The target is a RidA family protein from Dikarya.

Target sequence: MPEYTLTHDAPAPLPGIAVKAGGFLYTSGSVGMRPDGTMVSGTVQDRTRQVLANLRAVVEASGYTLGHTVKATCYLSDLERDFEAFNDVWKEVMPNPKPARTCIGVARLPAGGTDVEIELVLYKD

Starting minibinder: KRYTVKLKPKSLLSEEELEIIVRLARKYFKKNPNVKSPAEAKKLAKELEKEIEKNGIKGIKVKITPD

In silico complex, binder last:
């Protein structure tokens, strides 16, 4: 039976959600918004760091760690401009071994057109 | 570390059901910024279960992990 975990760390109306089923954990997409609902200002690196902090929080609340990540899907609103800066933070924060990853450019993201969003799939026995 | 809400439905929630439950849970997060004891967590979980049922969604067990 599936188990849903809801945390405080997502902006209204988007909660930090993860759904656990059959040893897999599926997160909602996360953006660089602080738990109080404010978007992190500054660089794409700053927002990426907040995204990964938000994901870590819901993943750990679900009984997983970022090290259990098997697939990541990363969305950038300006892939050409931002990929390397995004990737620097990704390499720093995500533990080894790295998950299978897709990173694509998209026309627009939610939260007023933010620049980065990430979703994860995790597994443990 | 802030408390979390766990939902155990009998099957996957529909998009409509999840939107309702998320809205209800966020109201509870606002009303109850901290949950410091297992007794408070159990009381809040029961209240949220009742509210979910009032909105036509049955068979959901709620567990709250305190701060």
């Amino acid at each position: 039976m599936p188990e849903y975990t809801l945390t405080h760390d997502a902006p209204a109306p988007l909660p930090g959600i993860a759904v656990k089923a059959g040893g897999f954990l599926y997160t909602s997409g996360s953006v660089g918004m602080r738990p109080d609902g404010t978007m992190v200002s500054g660089t794409v690196q700053d927002r990426t760091r907040q995204v990964l902090a938000n994901l870590r929080a819901v993943v750990e609340a679900s009984g997983y760690t970022l090290g259990h990540t098997v697939k990541a899907t990363c969305y950038l609103s300006d892939l050409e401009r931002d990929f390397e800066a995004f990737n620097d933070v990704w390499k720093e924060v995500m533990p080894n071994p790295k998950p299978a990853r897709t990173c694509i450019g998209v026309a627009r993201l939610p939260a007023g057109g933010t620049d980065v969003e990430i979703e994860l799939v995790l597994y443990k026995d | 570390k802030r408390y979390t809400v766990k939902l155990k439905p009998k099957s996957l929630l529909s998009e409509e059901e999840l939107e309702i439950i998320v809205r209800l849970a966020r109201k509870y997060f606002k009303k109850n910024p901290n949950v410091k004891s297992p007794a408070e967590a159990k009381k809040l979980a029961k209240e949220l279960e009742k509210e979910i049922e009032k909105n036509g969604i049955k068979g959901i067990k709620v567990k709250i992990t305190p701060d």

All structures and outcomes described here are computed predictions, plausible but untested by experiment.

The first variant changes the binder by L13K/V22L/F29I. L13 rests against target Y4 and hydrogen-bonds to it through its backbone, V22 touches target P15 and I17, and F29 covers target L6, T7 and H8. According to the prediction, these changes make the binder much worse at holding the target. No reliable binding arrangement emerges, perhaps because lysine brings charge to a hydrophobic contact. The starting design remains the parent, the design on which the next variant is built.

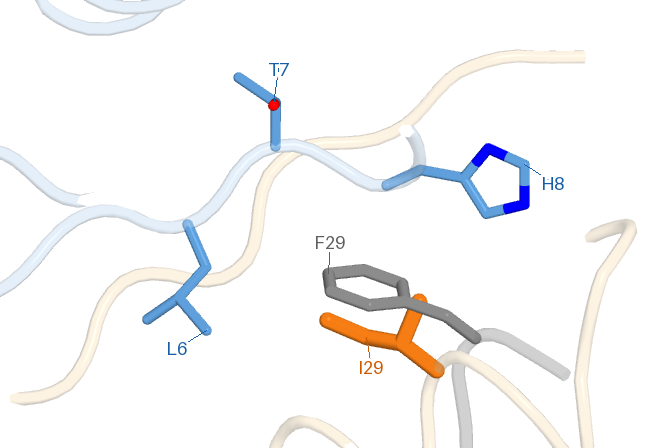
F29I beside target L6, T7 and H8, with the old side chain gray, the new one orange and target residues blue. These views use one predicted model apiece and draw its polar contacts as dashes; the text counts only contacts that most of the models share.

L7H/K8M/K10Q alters the end of the binder's first strand and the following loop. L7 pairs backbones with target Y4 and touches target L6, K8 forms a salt bridge with target E3, and K10 meets target M1. The combination seems to hurt predicted binding badly. The binder cannot be placed with confidence, plausibly because a hydrophobic side chain and a charge pair disappear together.

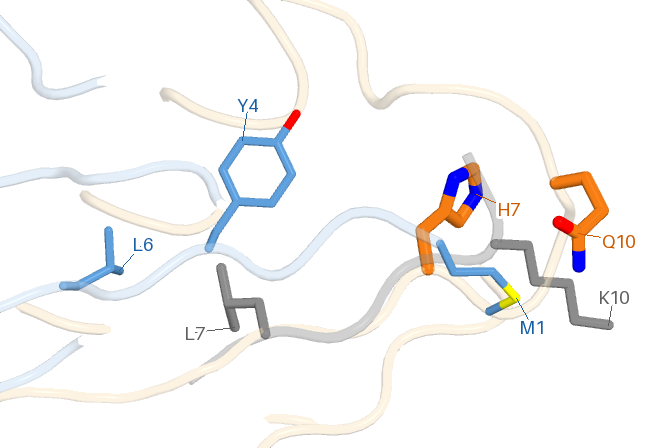
L7H/K10Q overlaid on the parent's pose, near target M1, Y4 and L6.

In V5A/L12F/F29W, the old V5 pairs backbones with target L6, L12 touches target P2, and F29 spans target L6 to H8. The computed outcome is a less stable complex. A5 and F12 preserve their contacts and binder V22 gains target L6, but W29 retains only target H8, to which binder R2 loses its hydrogen bond. Tryptophan may be too bulky here.

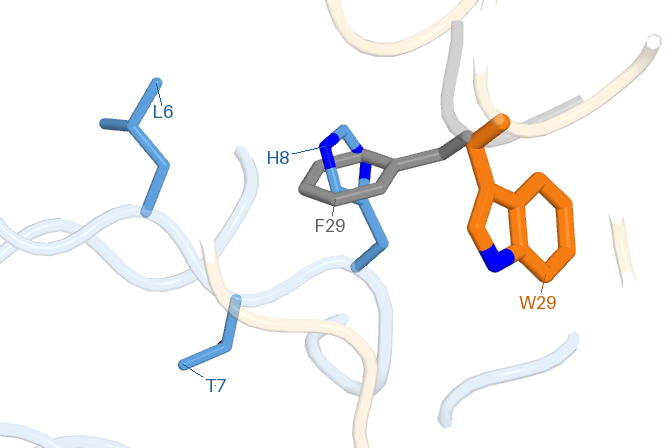
F29W with target L6, T7 and H8.

Next comes Y3H/T4I/A25S. Y3 lies against target H8 and bonds to it through its backbone, T4 touches target A61, and A25 grazes target L6. Taken together, the changes appear to favor binding in the model, and this variant becomes the parent.

H3 pairs backbones with target H8, I4 keeps target A61, and S25 both touches and hydrogen-bonds to target H8. Binder K1 gains a backbone pairing with target A10, R2 moves from target H8 to T7 and D9, and F29 loses target L6. Longer strand pairing and a small polar partner for the target's histidine are likely contributors, though no single change is isolated.

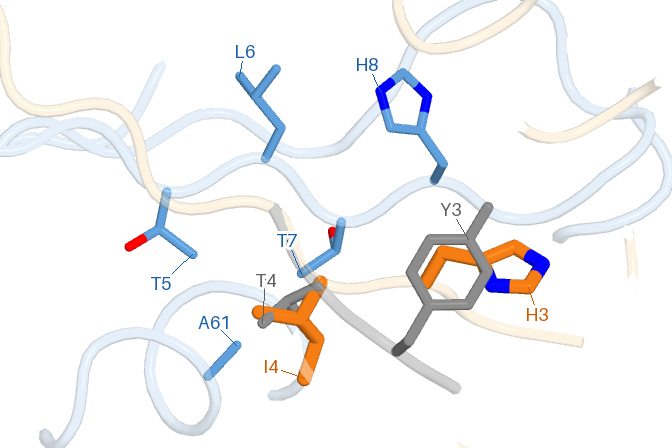
Y3H/T4I with target T5 to H8 and A61.

V5L/L12G/L13M replaces the binder residues lying against target L6, P2 and Y4, respectively. The prediction is a much poorer hold on the target. L5 keeps its contacts, but G12 lets go and M13 loses the backbone hydrogen bond to target Y4. Binder P9 also leaves target P2, and V22 leaves target L6. Glycine, flexible and without a side chain, probably loosens the loop.

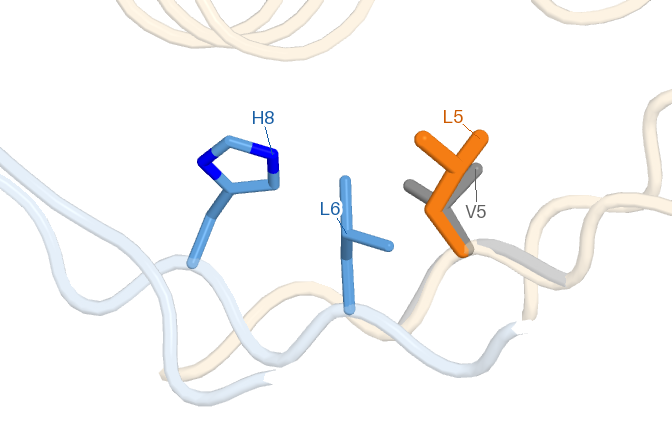
V5L with target L6 and H8.

Consider K1G/S25A/K58D. K1 pairs backbones with target A10, S25 bonds to target H8, and K58 has no lasting target contact. These changes seem to hurt modelled binding greatly. G1 disengages, A25 only brushes target L6, and D58 stays out of contact. Losing the serine hydroxyl is a plausible cause, although the other changes may contribute.

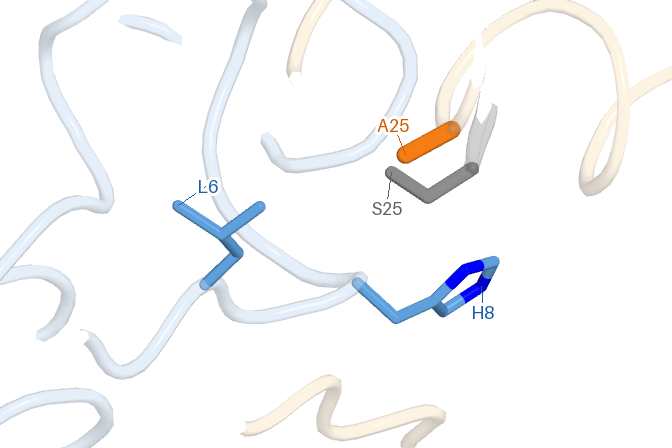
S25A with target L6 and H8.

In K8R/S11W/F29L, the old K8 forms a salt bridge with target E3, S11 skims target M1 and P2, and F29 leans on target H8. The predicted outcome is a more stable complex, and all three changes pass into the new parent. R8 keeps the salt bridge, W11 only grazes target P2, and L29 still meets target H8. Binder K6 gains its own salt bridge to target E3. Better charge pairing around that glutamate may explain the gain, and leucine may fit beside the histidine more easily than a ring does.

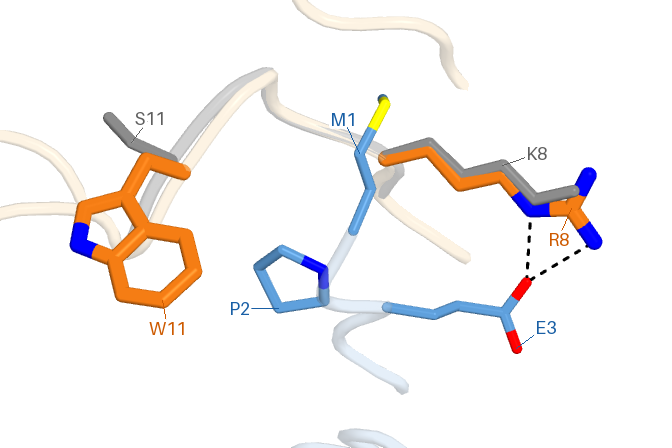
K8R/S11W with target M1, P2 and E3.

I4M/V22F/R26L involves the binder's strand and first helix. I4 touches target A61, V22 touches target L6 and P15, and R26 lies on target P13 while bonding to the backbone of target P11 and A12. As a set, the changes appear to disfavor predicted binding strongly. No dependable complex is modelled. Leucine cannot supply arginine's side-chain hydrogen bonds, and phenylalanine may crowd the space that valine fills.

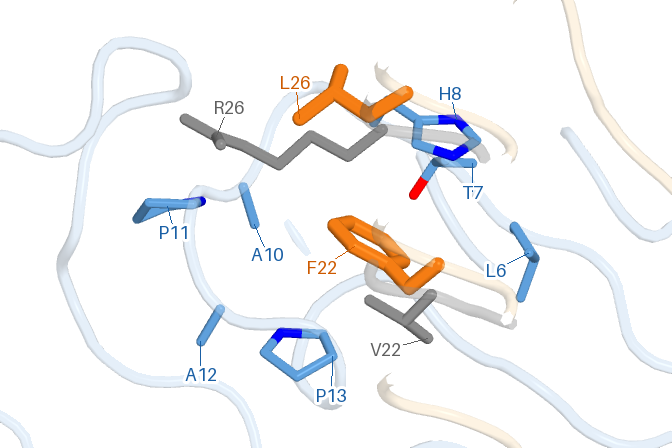
V22F/R26L with target L6 to H8 and A10 to P13.

H3Y/R8K/L29F restores three starting residues. H3 and L29 contact target H8, and R8 pairs with target E3. According to the prediction, the binder becomes far worse at holding the target. The replacements make the same contacts, so these do not explain the drop.

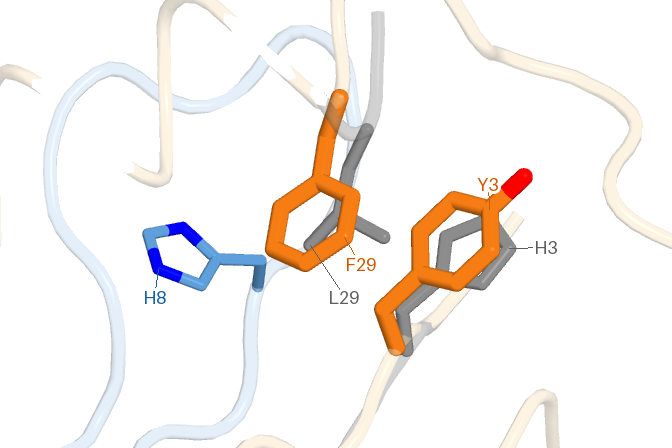
H3Y/L29F with target H8.

With K1S/R26T/I60V, the old K1 pairs with target A10, R26 engages the target's P11 to P13 loop, and I60 has no regular partner on the target. The changes seem to hurt computed binding. S1 keeps the backbone pairing, but T26 only brushes target H8, P13 and P15, and binder S25 no longer nestles against target H8. Threonine is probably too short to bond to the loop's backbone.

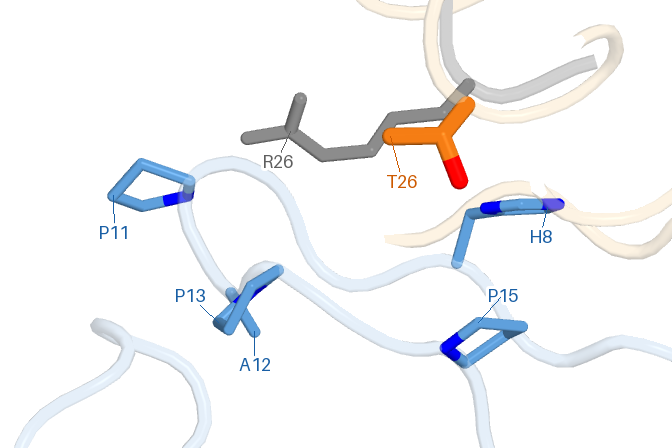
R26T with target H8, P11, A12, P13 and P15.

K1S/R26T/K58D again replaces the partners of target A10 and the adjoining loop, now alongside the noncontacting K58. The expected outcome is a destabilized complex. S1, T26 and S25 behave as in the previous variant, while binder K6 gains a hydrogen bond to target T5. The shared loss of arginine is the likeliest cause, though K1S accompanies it both times.

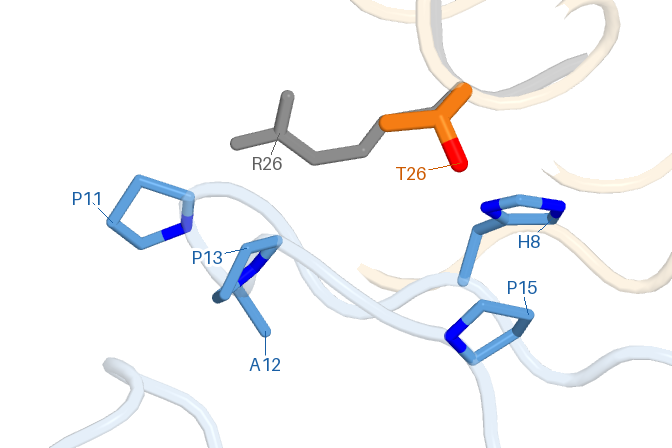
R26T near target H8, P11 to P13 and P15.

K1L/V5L/L13W changes residues whose backbones bond to target A10, L6 and Y4, respectively. Together, they appear to disfavor modelled binding strongly. The binder's position becomes uncertain. One possibility is that tryptophan cannot fit where leucine sat against target Y4.

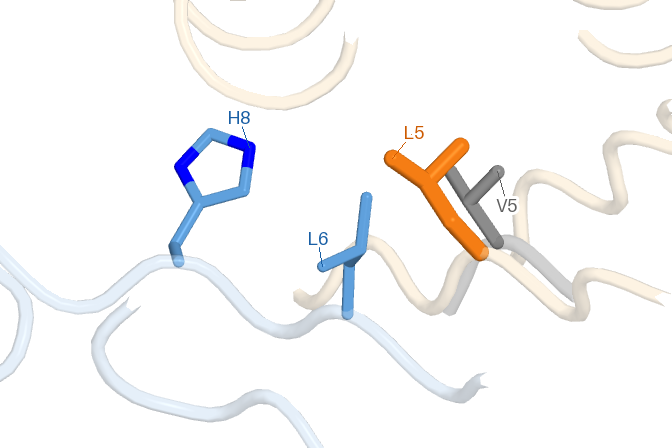
V5L near target L6 and H8.

In V5A/L13R/L18R, the old V5 lies against target L6, L13 against target Y4, and the helix residue L18 against target Y4 and I17. The model predicts a far weaker hold on the target and finds no convincing placement. Two arginines probably suit this hydrophobic patch poorly, since burying charge is costly.

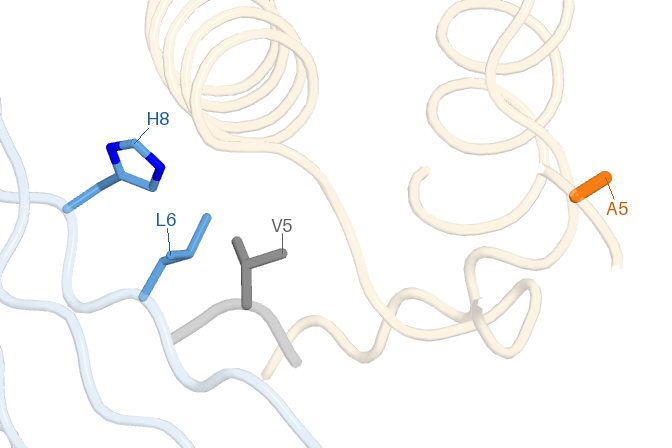
V5A overlaid on the parent's pose, with target L6 and H8.

K1F/H3Y/L12K replaces the backbone partners of target A10 and H8 and the leucine beside target P2. The combination seems very harmful to predicted binding. There is no trustworthy arrangement to inspect, but lysine may suit the proline poorly, and larger rings may disturb the start of the binder's strand.

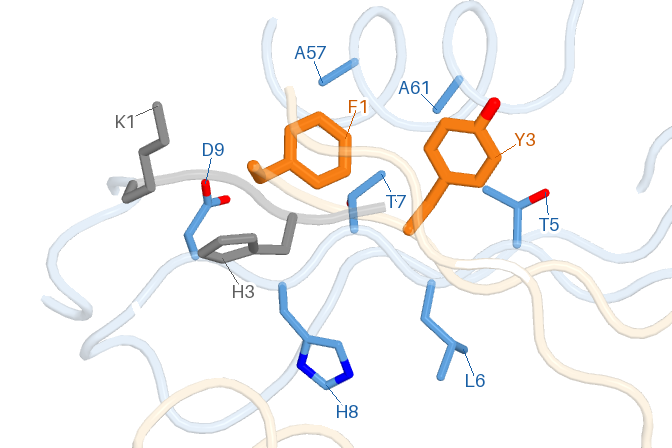
K1F/H3Y overlaid on the parent's pose, with target T5 to D9, A57 and A61.

Now take K1G/H3K/I60V. K1 and H3 pair with target A10 and H8, while I60 makes no stable target contact. The predicted outcome leaves the complex about as stable as before, and the parent is retained. K3 preserves its backbone pairing, whereas G1 loses target A10 and only skims target H8. The bond at binder position 1 thus looks dispensable, which points toward S25A or K58D in the earlier K1G variant.

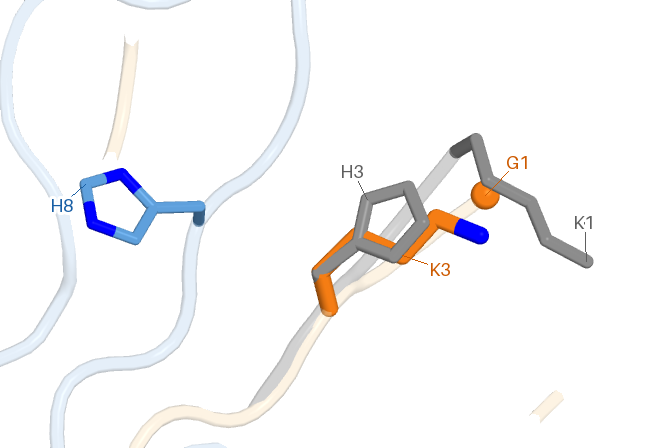
K1G/H3K with target H8.

In K1R/R2G/L29F, the old K1 pairs with target A10, R2 touches target T7 and forms a salt bridge with target D9, and L29 meets target H8. Taken together, these changes appear to disfavor computed binding sharply. R1 and G2 merely graze target D9. F29 keeps target H8, but S25 loses its close fit there. The missing salt bridge and a more flexible strand are plausible causes, and the ring may also displace the serine.

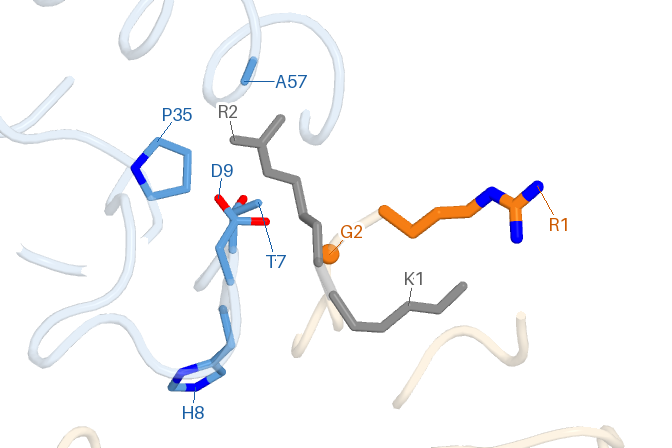
K1R/R2G with target T7, H8, D9, P35 and A57.

H3Y/K10P/R26S replaces the backbone partner of target H8, a lysine lightly touching target M1, and the arginine holding target P11 to P13. According to the prediction, the binder holds the target much less well. Y3 and P10 keep similar contacts, but S26 bonds to target H8 instead of the loop. Binder K6 and S25 lose their packing against target E3 and H8, respectively. Serine, like threonine, probably lacks the necessary reach.

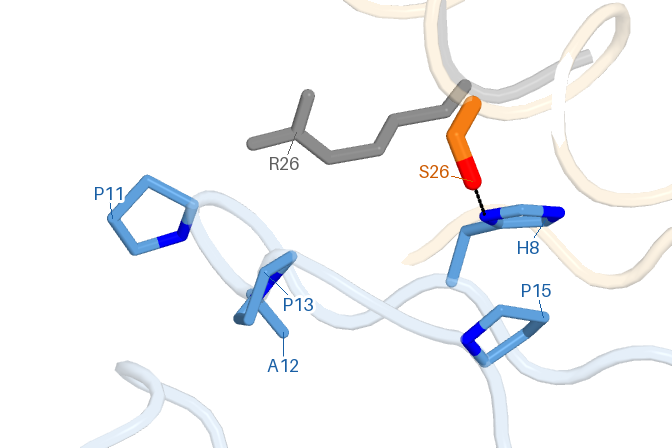
R26S with target H8, P11, A12, P13 and P15.

The best design carries Y3H/T4I/K8R/S11W/A25S/F29L. It is predicted to bind far better than the start, with a confidently modelled interface.

Final sequence: KRHIVKLRPKWLLSEEELEIIVRLSRKYLKKNPNVKSPAEAKKLAKELEKEIEKNGIKGIKVKITPD

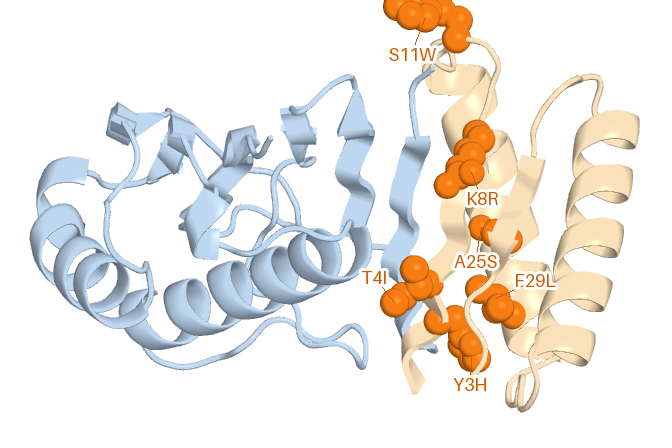
The final complex, with the target pale blue, the binder pale orange and side chains that differ from the start as orange spheres.

The predictions favor a binder strand whose positions 3, 5 and 7 pair backbones with target H8, L6 and Y4. Along it, they favor positive side chains facing the target's acids, with R2 at target D9 and K6 and R8 at target E3. Moderate-sized hydrophobic residues supply the packing: I4 at target A61, V5 and L7 at target L6, L12 at target P2, L13 and L18 at target Y4, and V22 at target L6 and P15. In the helix, the favored arrangement has a small polar S25 and an aliphatic L29 beside target H8, and a long hydrogen-bond donor, R26, reaching the backbone of target P11 and A12.

Binder position 1 appears to tolerate glycine, and position 3 lysine. The predictions argue against charged or bulky replacements for L13, glycine at 2 or 12, shorter side chains at 26, tyrosine at 3 and aromatic rings at 29. Every variant combines several changes, so each of these preferences remains an inference.